# Mutating a minibinder against the MPN domain of Legionella lpl2409

The target is the MPN domain of the UPF0758 protein lpl2409 from Legionella pneumophila.

Target sequence: RLSNTQQTYAFLKKRLRDYKNETFAALFLDNQHRIIAYEELFSGTINTATVYPRPIVERVLQLNAAALILAHNHPSGLSDASQQDLAITERIRDALDLVDARLLDHIVIGDNEVYSIFAENKWA

Starting binder sequence: MSAKERAAAYAKRNPYAKKVLAMFPIPDGPKGEELLNLLVDILQSLSEEVLQEIADFGSEKDPKKLPNTVAGRLARKGLKFYERAQ

All structures and binding effects here are computed rather than measured, so they may be mistaken.

## L35Y

The L35Y mutation, in helix 3 of the binder, is predicted to weaken binding. In the parent sequence, L35 rests against the target's D94. Tyrosine meets the target's L98 instead, while the binder's L39 also settles against L98 and its K77 loses packing with the target's D100. The larger ring may disturb the local fit more than the added contacts can repay. Leucine stays.

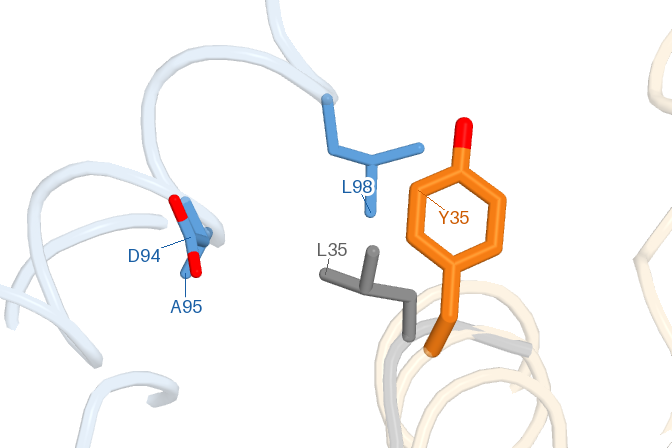
L35Y, with the old side chain in gray, the new one in orange, and target residues D94, A95 and L98 in blue. Here and below, any dashes link polar atoms that lie close in one sampled model; the text goes by what most predictions agree on, which may be fewer bonds.

## T69Q

T69Q, in the binder loop leading into helix 5, underperforms badly in silico and is dropped. The original threonine only grazes the target's N64, yet with glutamine the model cannot place the binder reliably. So light a contact does not explain the loss. Threonine often helps cap the start of a helix, so its role here could be structural.

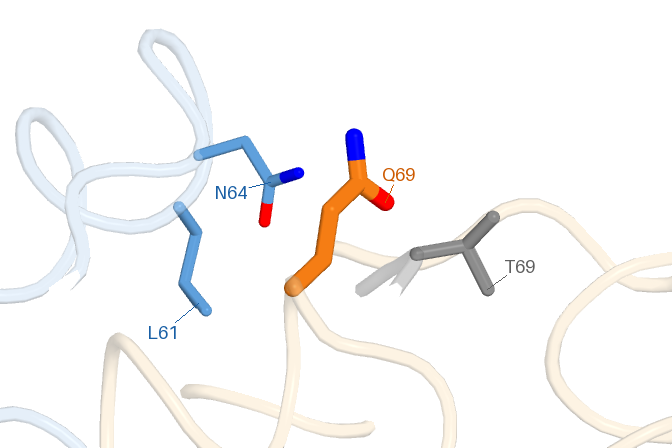
The T69Q variant overlaid on the parent's pose, near target residues L61 and N64.

## V70D

With V70D, early in helix 5, the binder is much less likely to bind, by the model. Valine makes a hydrophobic contact with the target's L61, whereas the aspartate variant has no dependable docking position. A carboxylate is costly to strip of water, and a neighboring leucine offers it nothing in return, which probably accounts for the result. V70 is kept.

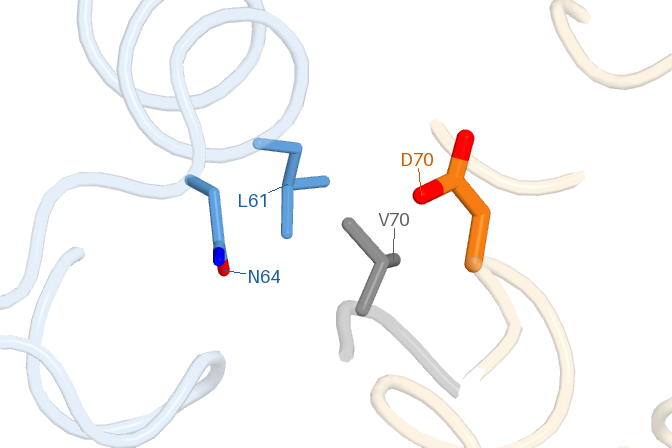
V70D beside target residues L61 and N64.

## R76N

Further along helix 5, R76N is predicted to weaken binding. The binder's arginine forms a salt bridge with the target's D100. Asparagine, shorter and neutral, hardly reaches that residue, and the binder's K77 loses its packing against D100 too. Reach and positive charge both seem useful beside this acidic loop residue, and the parent sequence keeps R76.

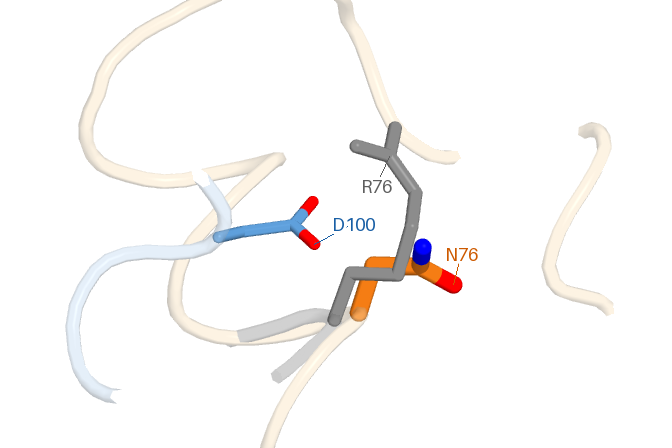
R76N and the target's D100.

## E34Q

The helix 3 mutation E34Q leaves predicted binding about where it was. The binder's E34 lies against the target's R91 and pairs with its charge, while glutamine only brushes it. The salt bridge from binder R76 to target D100 also disappears. These ion pairs may be worth little in themselves, as is common where water competes for them. The mutation is not adopted.

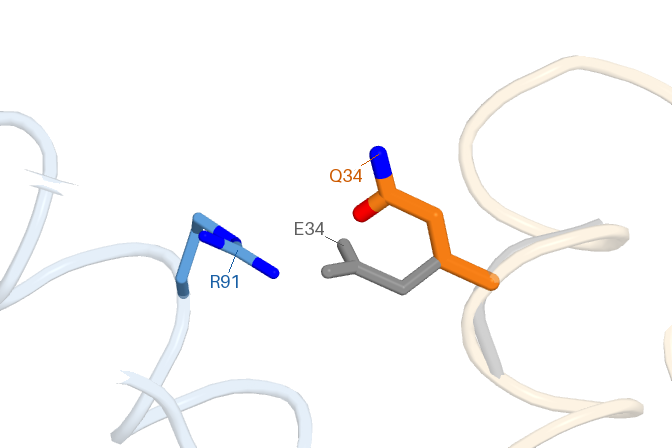
E34Q next to the target's R91.

## L38M

L38M, also in helix 3, is predicted to weaken binding sharply. The binder's leucine nestles among the target's R54, A95 and L98. Methionine keeps A95 and L98 but trades R54 for P53, and the binder's K77 shifts its packing from target D100 to L98.

These modest changes do not fully explain so large a loss. Both side chains are hydrophobic, which suggests that the site prefers leucine's branched shape to a longer, more flexible chain. L38 remains.

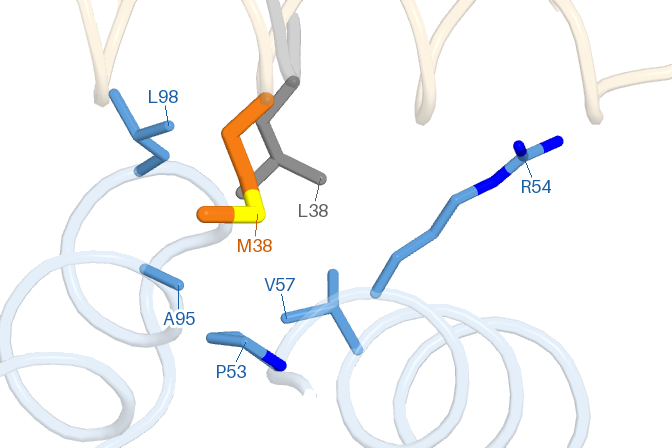
L38M among target residues P53, R54, V57, A95 and L98.

## L74T

The helix 5 variant L74T falls far short of the parent sequence in silico and is set aside. The binder's L74 sits against the target's V99, and with threonine there is no trustworthy model of the complex. Threonine is shorter, more polar and less comfortable in a helix, so it could harm both the hydrophobic contact and the helix that presents it.

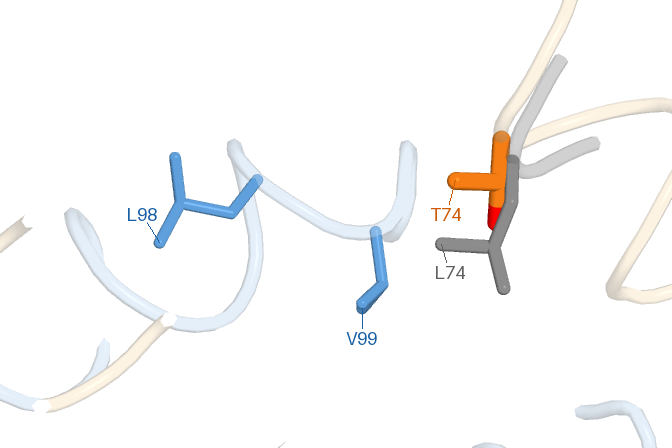
L74T with target residues L98 and V99.

## I54L

I54L, in the binder's helix 4, makes binding less likely, by the model. Neither isoleucine nor leucine holds a lasting contact with the target here. The only interface change is that the binder's K77 gains contact with the target's L98, which does not explain the decline. Moving the side chain's branch point may alter the binder's internal packing. Isoleucine is retained.

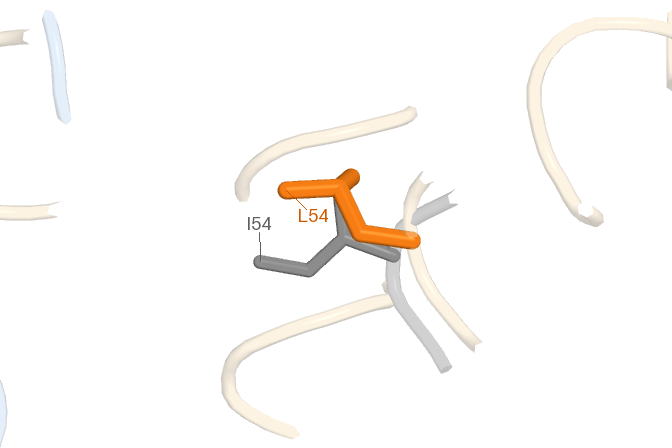
I54L in the binder, with no target residue near enough to be drawn.

## L74A

Back in helix 5, L74A is predicted to weaken binding greatly. Where the binder's leucine meets the target's V99, alanine offers only a methyl group, and the variant fails to dock convincingly. Alanine is nonpolar and favors helices, so threonine's polarity and poor helix propensity cannot be the whole story at this position. The likelier shared cause is lost hydrophobic bulk. L74 stays.

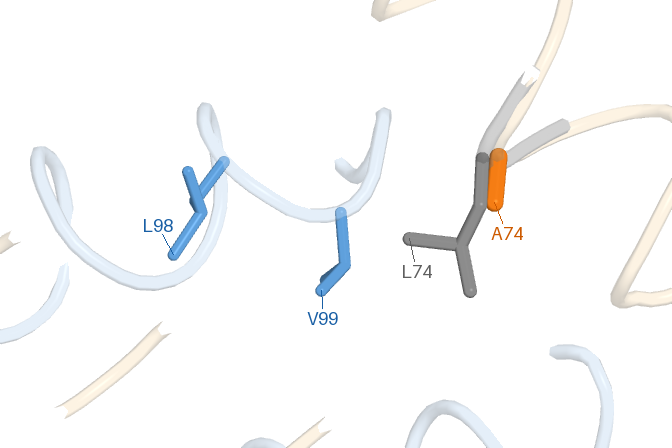
The L74A variant superimposed on the parent's pose, with target residues L98 and V99.

## L38E

L38E, in helix 3, strongly underperforms in silico and is discarded. Glutamate gives up leucine's contacts with the target's R54, A95 and L98 and touches P53 instead. Binder F24 also loses target L98, and binder D41 loses both its packing and its salt bridge with target R54, although binder I42 picks up target V99.

An acid near R54 might look attractive, but no new salt bridge appears. The charge seems to be a poor match for the nonpolar surface of A95 and L98.

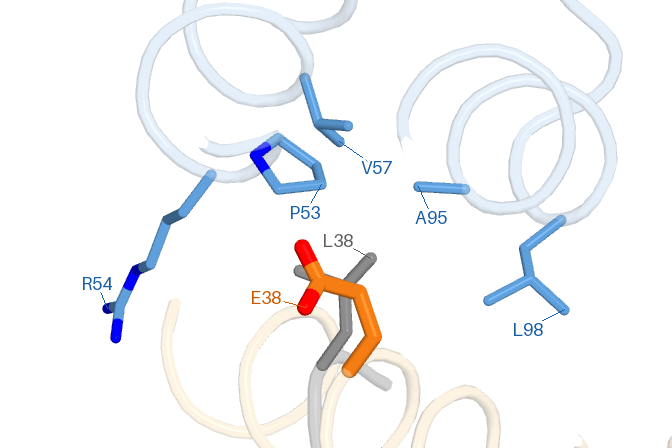
L38E shown with target residues P53, R54, V57, A95 and L98.

## L38Y

At the same position, L38Y leaves the binder far less likely to bind, by the model. Leucine's fit among the target's R54, A95 and L98 gives way to a complex too uncertain to interpret. The aromatic ring is plausibly too large. Taken with methionine and glutamate, this points to a site that selects for shape as well as hydrophobicity, and leucine is again kept.

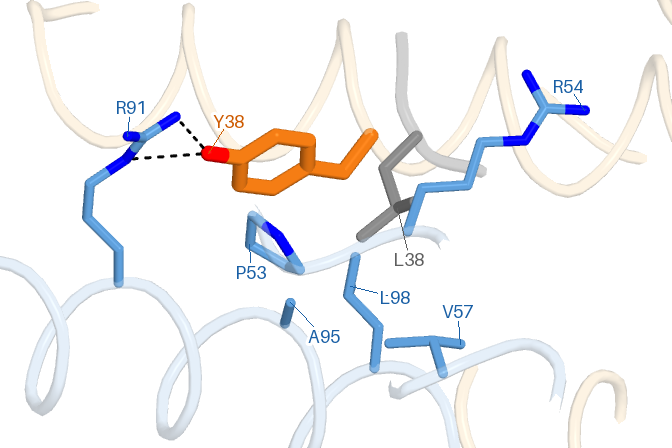
L38Y surrounded by target residues P53, R54, V57, R91, A95 and L98.

## R73K

The R73K mutation in helix 5 is predicted to weaken binding. The binder's arginine hydrogen bonds to the target's N64 and to the backbone of A65 and D100, and it also lies against D100 and forms a salt bridge with it. Lysine preserves the N64 bond and the D100 packing but loses the rest. Binder K77 also moves its packing from target D100 to L98.

Charge alone appears insufficient, probably because lysine's amine cannot span the acceptors that a broad guanidinium group reaches. R73 is retained.

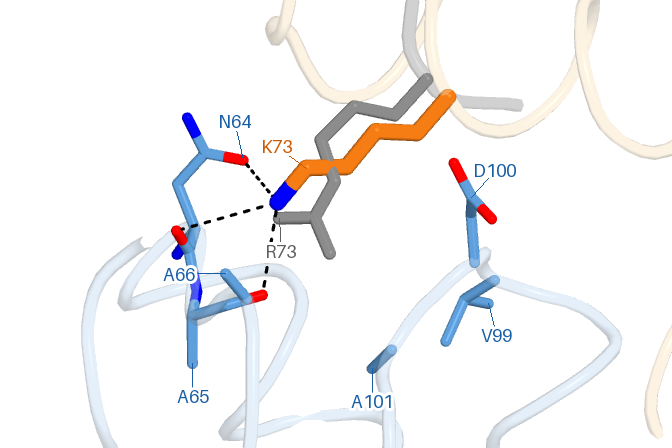
R73K near target residues N64, A65, A66, V99, D100 and A101.

## K77R

One helical turn along, K77R performs about the same as the parent sequence in silico. The binder's lysine contacts the target's D97 and D100 and makes a salt bridge with D97. Arginine keeps all of this, adding a hydrogen bond to the D97 backbone and contact with L98. The cost of ordering and desolvating the larger group may cancel those additions. The mutation is not carried forward.

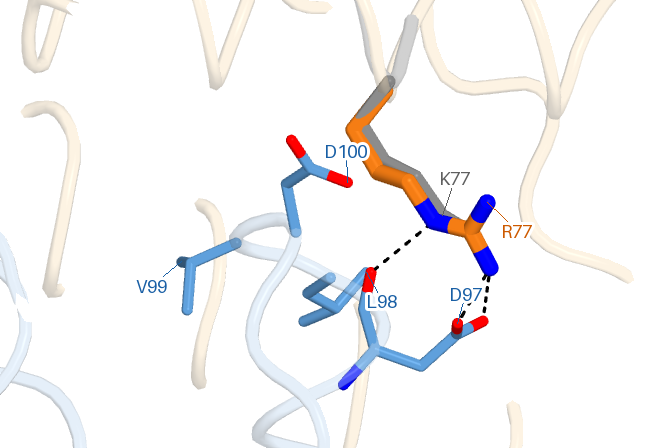
K77R alongside target residues D97, L98, V99 and D100.

## R73I

R73I, in helix 5, is predicted to weaken binding severely and is rejected. Isoleucine's side chain cannot supply arginine's hydrogen bonds to the target's N64, A65 and D100, or its charge, and the model finds no reliable bound arrangement. Lysine preserves part of that network and costs less, which supports the idea that these polar interactions anchor the binder to the target's loops.

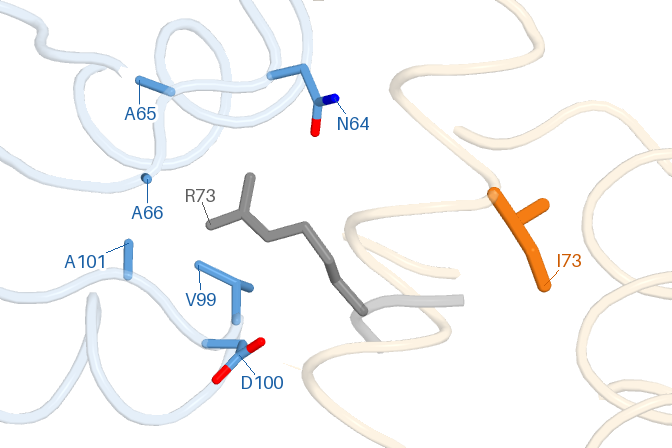
The R73I variant placed on the parent's pose, with target residues including N64, A65 and D100.

## L39F

L39F, in helix 3, is predicted to strengthen binding. The binder's leucine only skims the target's L98, whereas phenylalanine sits against it, and the binder's I26 comes into contact with L98 as well. In exchange, binder L38 loses its L98 contact and binder R76 its salt bridge with target D100.

The ring seems to fill space that leucine leaves open, covering a hydrophobic target side chain more fully. L39F becomes part of the parent sequence.

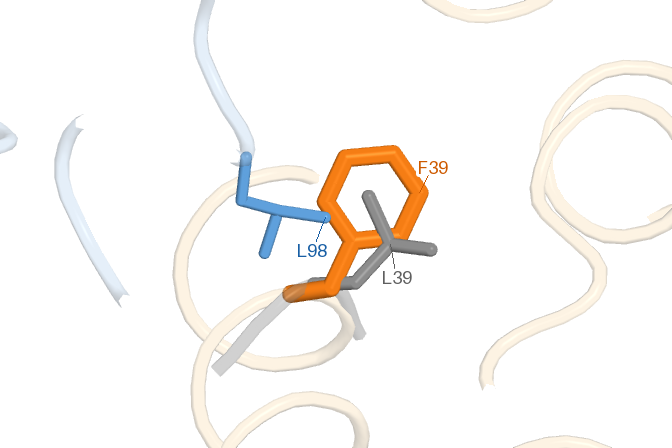
L39F and the target's L98.

## L74Q

Added to the parent sequence that now carries F39, the helix 5 mutation L74Q underperforms by a wide margin in silico. Leucine provides the binder with a contact to the target's V99, and the glutamine variant cannot be positioned with any certainty. Glutamine has the length that alanine and threonine lack, but it ends in a polar amide. The position apparently needs bulk that is also nonpolar, so L74 is kept.

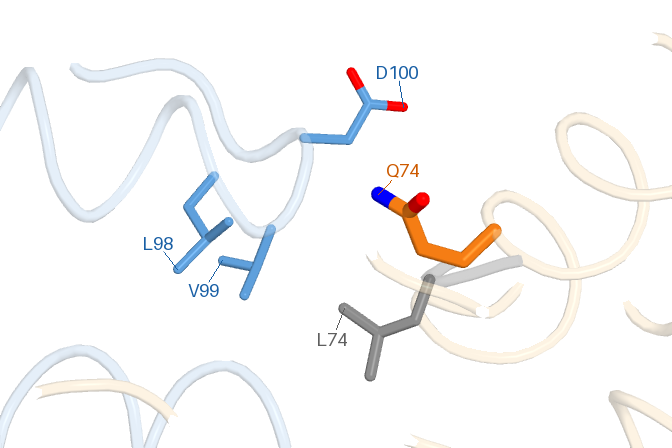
L74Q beside target residues L98, V99 and D100.

## K77A

K77A, in helix 5, outperforms the parent sequence in silico and is kept along with F39. In that parent, the binder's lysine touches the target's D97, L98 and D100, with a salt bridge to D97 and a hydrogen bond to its backbone. Alanine gives up D97 and tucks against L98, V99 and D100.

Elsewhere, binder residues L35 and L38 gain contact with target L98 while I26 loses it. Binder R73 gains target A66 but loses a hydrogen bond to the N64 backbone, and binder V70 parts from target L61. A small, helix-favoring residue may let helix 5 seat more snugly than either lysine or arginine allows, outweighing the lost polar bonds.

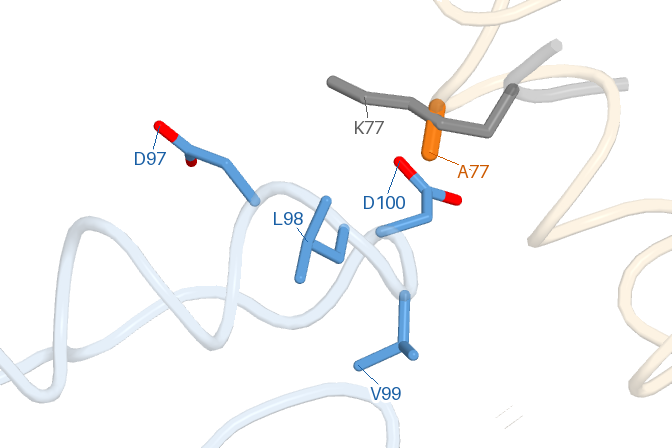
K77A with target residues D97, L98, V99 and D100.

## The final design: L39F and K77A

The best design combines L39F and K77A. By the model, it is far more likely to bind than the starting sequence, and its interface is predicted with confidence.

Final binder sequence: MSAKERAAAYAKRNPYAKKVLAMFPIPDGPKGEELLNLFVDILQSLSEEVLQEIADFGSEKDPKKLPNTVAGRLARAGLKFYERAQ

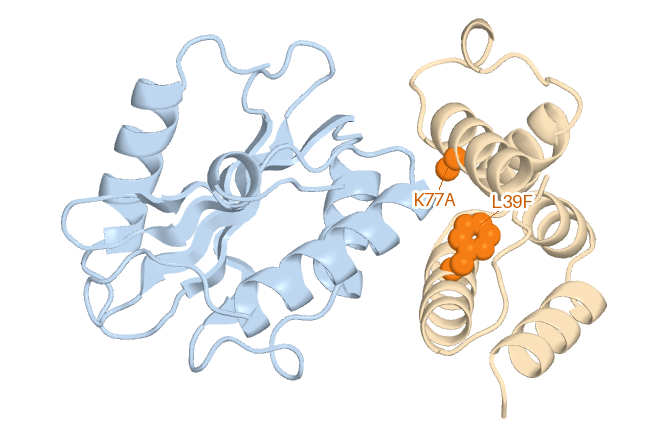
The whole final complex, with the target in pale blue, the binder in pale orange, and the side chains changed by L39F and K77A as orange spheres.

## What this target wants from a binder

The predictions favor close hydrophobic coverage of the target's A95, L98 and V99. On the binder, that means leucine at 38 and 74, where every replacement tried does much worse, together with phenylalanine at 39 and a small alanine at 77. The binder's F24, L35 and F81 complete the cover around L98.

Around that patch, the model prefers arginine at binder position 73, which in the final design hydrogen bonds to the target's N31, N64 and A65 backbone, and at 76, beside target D100. Other salt bridges look more negotiable. Neutralizing binder E34 changes little, and with K77 gone, the binder's K80 and R84 pair with target D97.

The predictions argue against acids at binder positions 38 and 70, tyrosine at 35 or 38, and small or polar residues at 74. They also favor leaving the binder's T69 and I54 alone, despite their having little or no contact with the target. Even conservative swaps such as L38M and R73K lower predicted binding, so matching the general chemistry is not enough without the shape to go with it.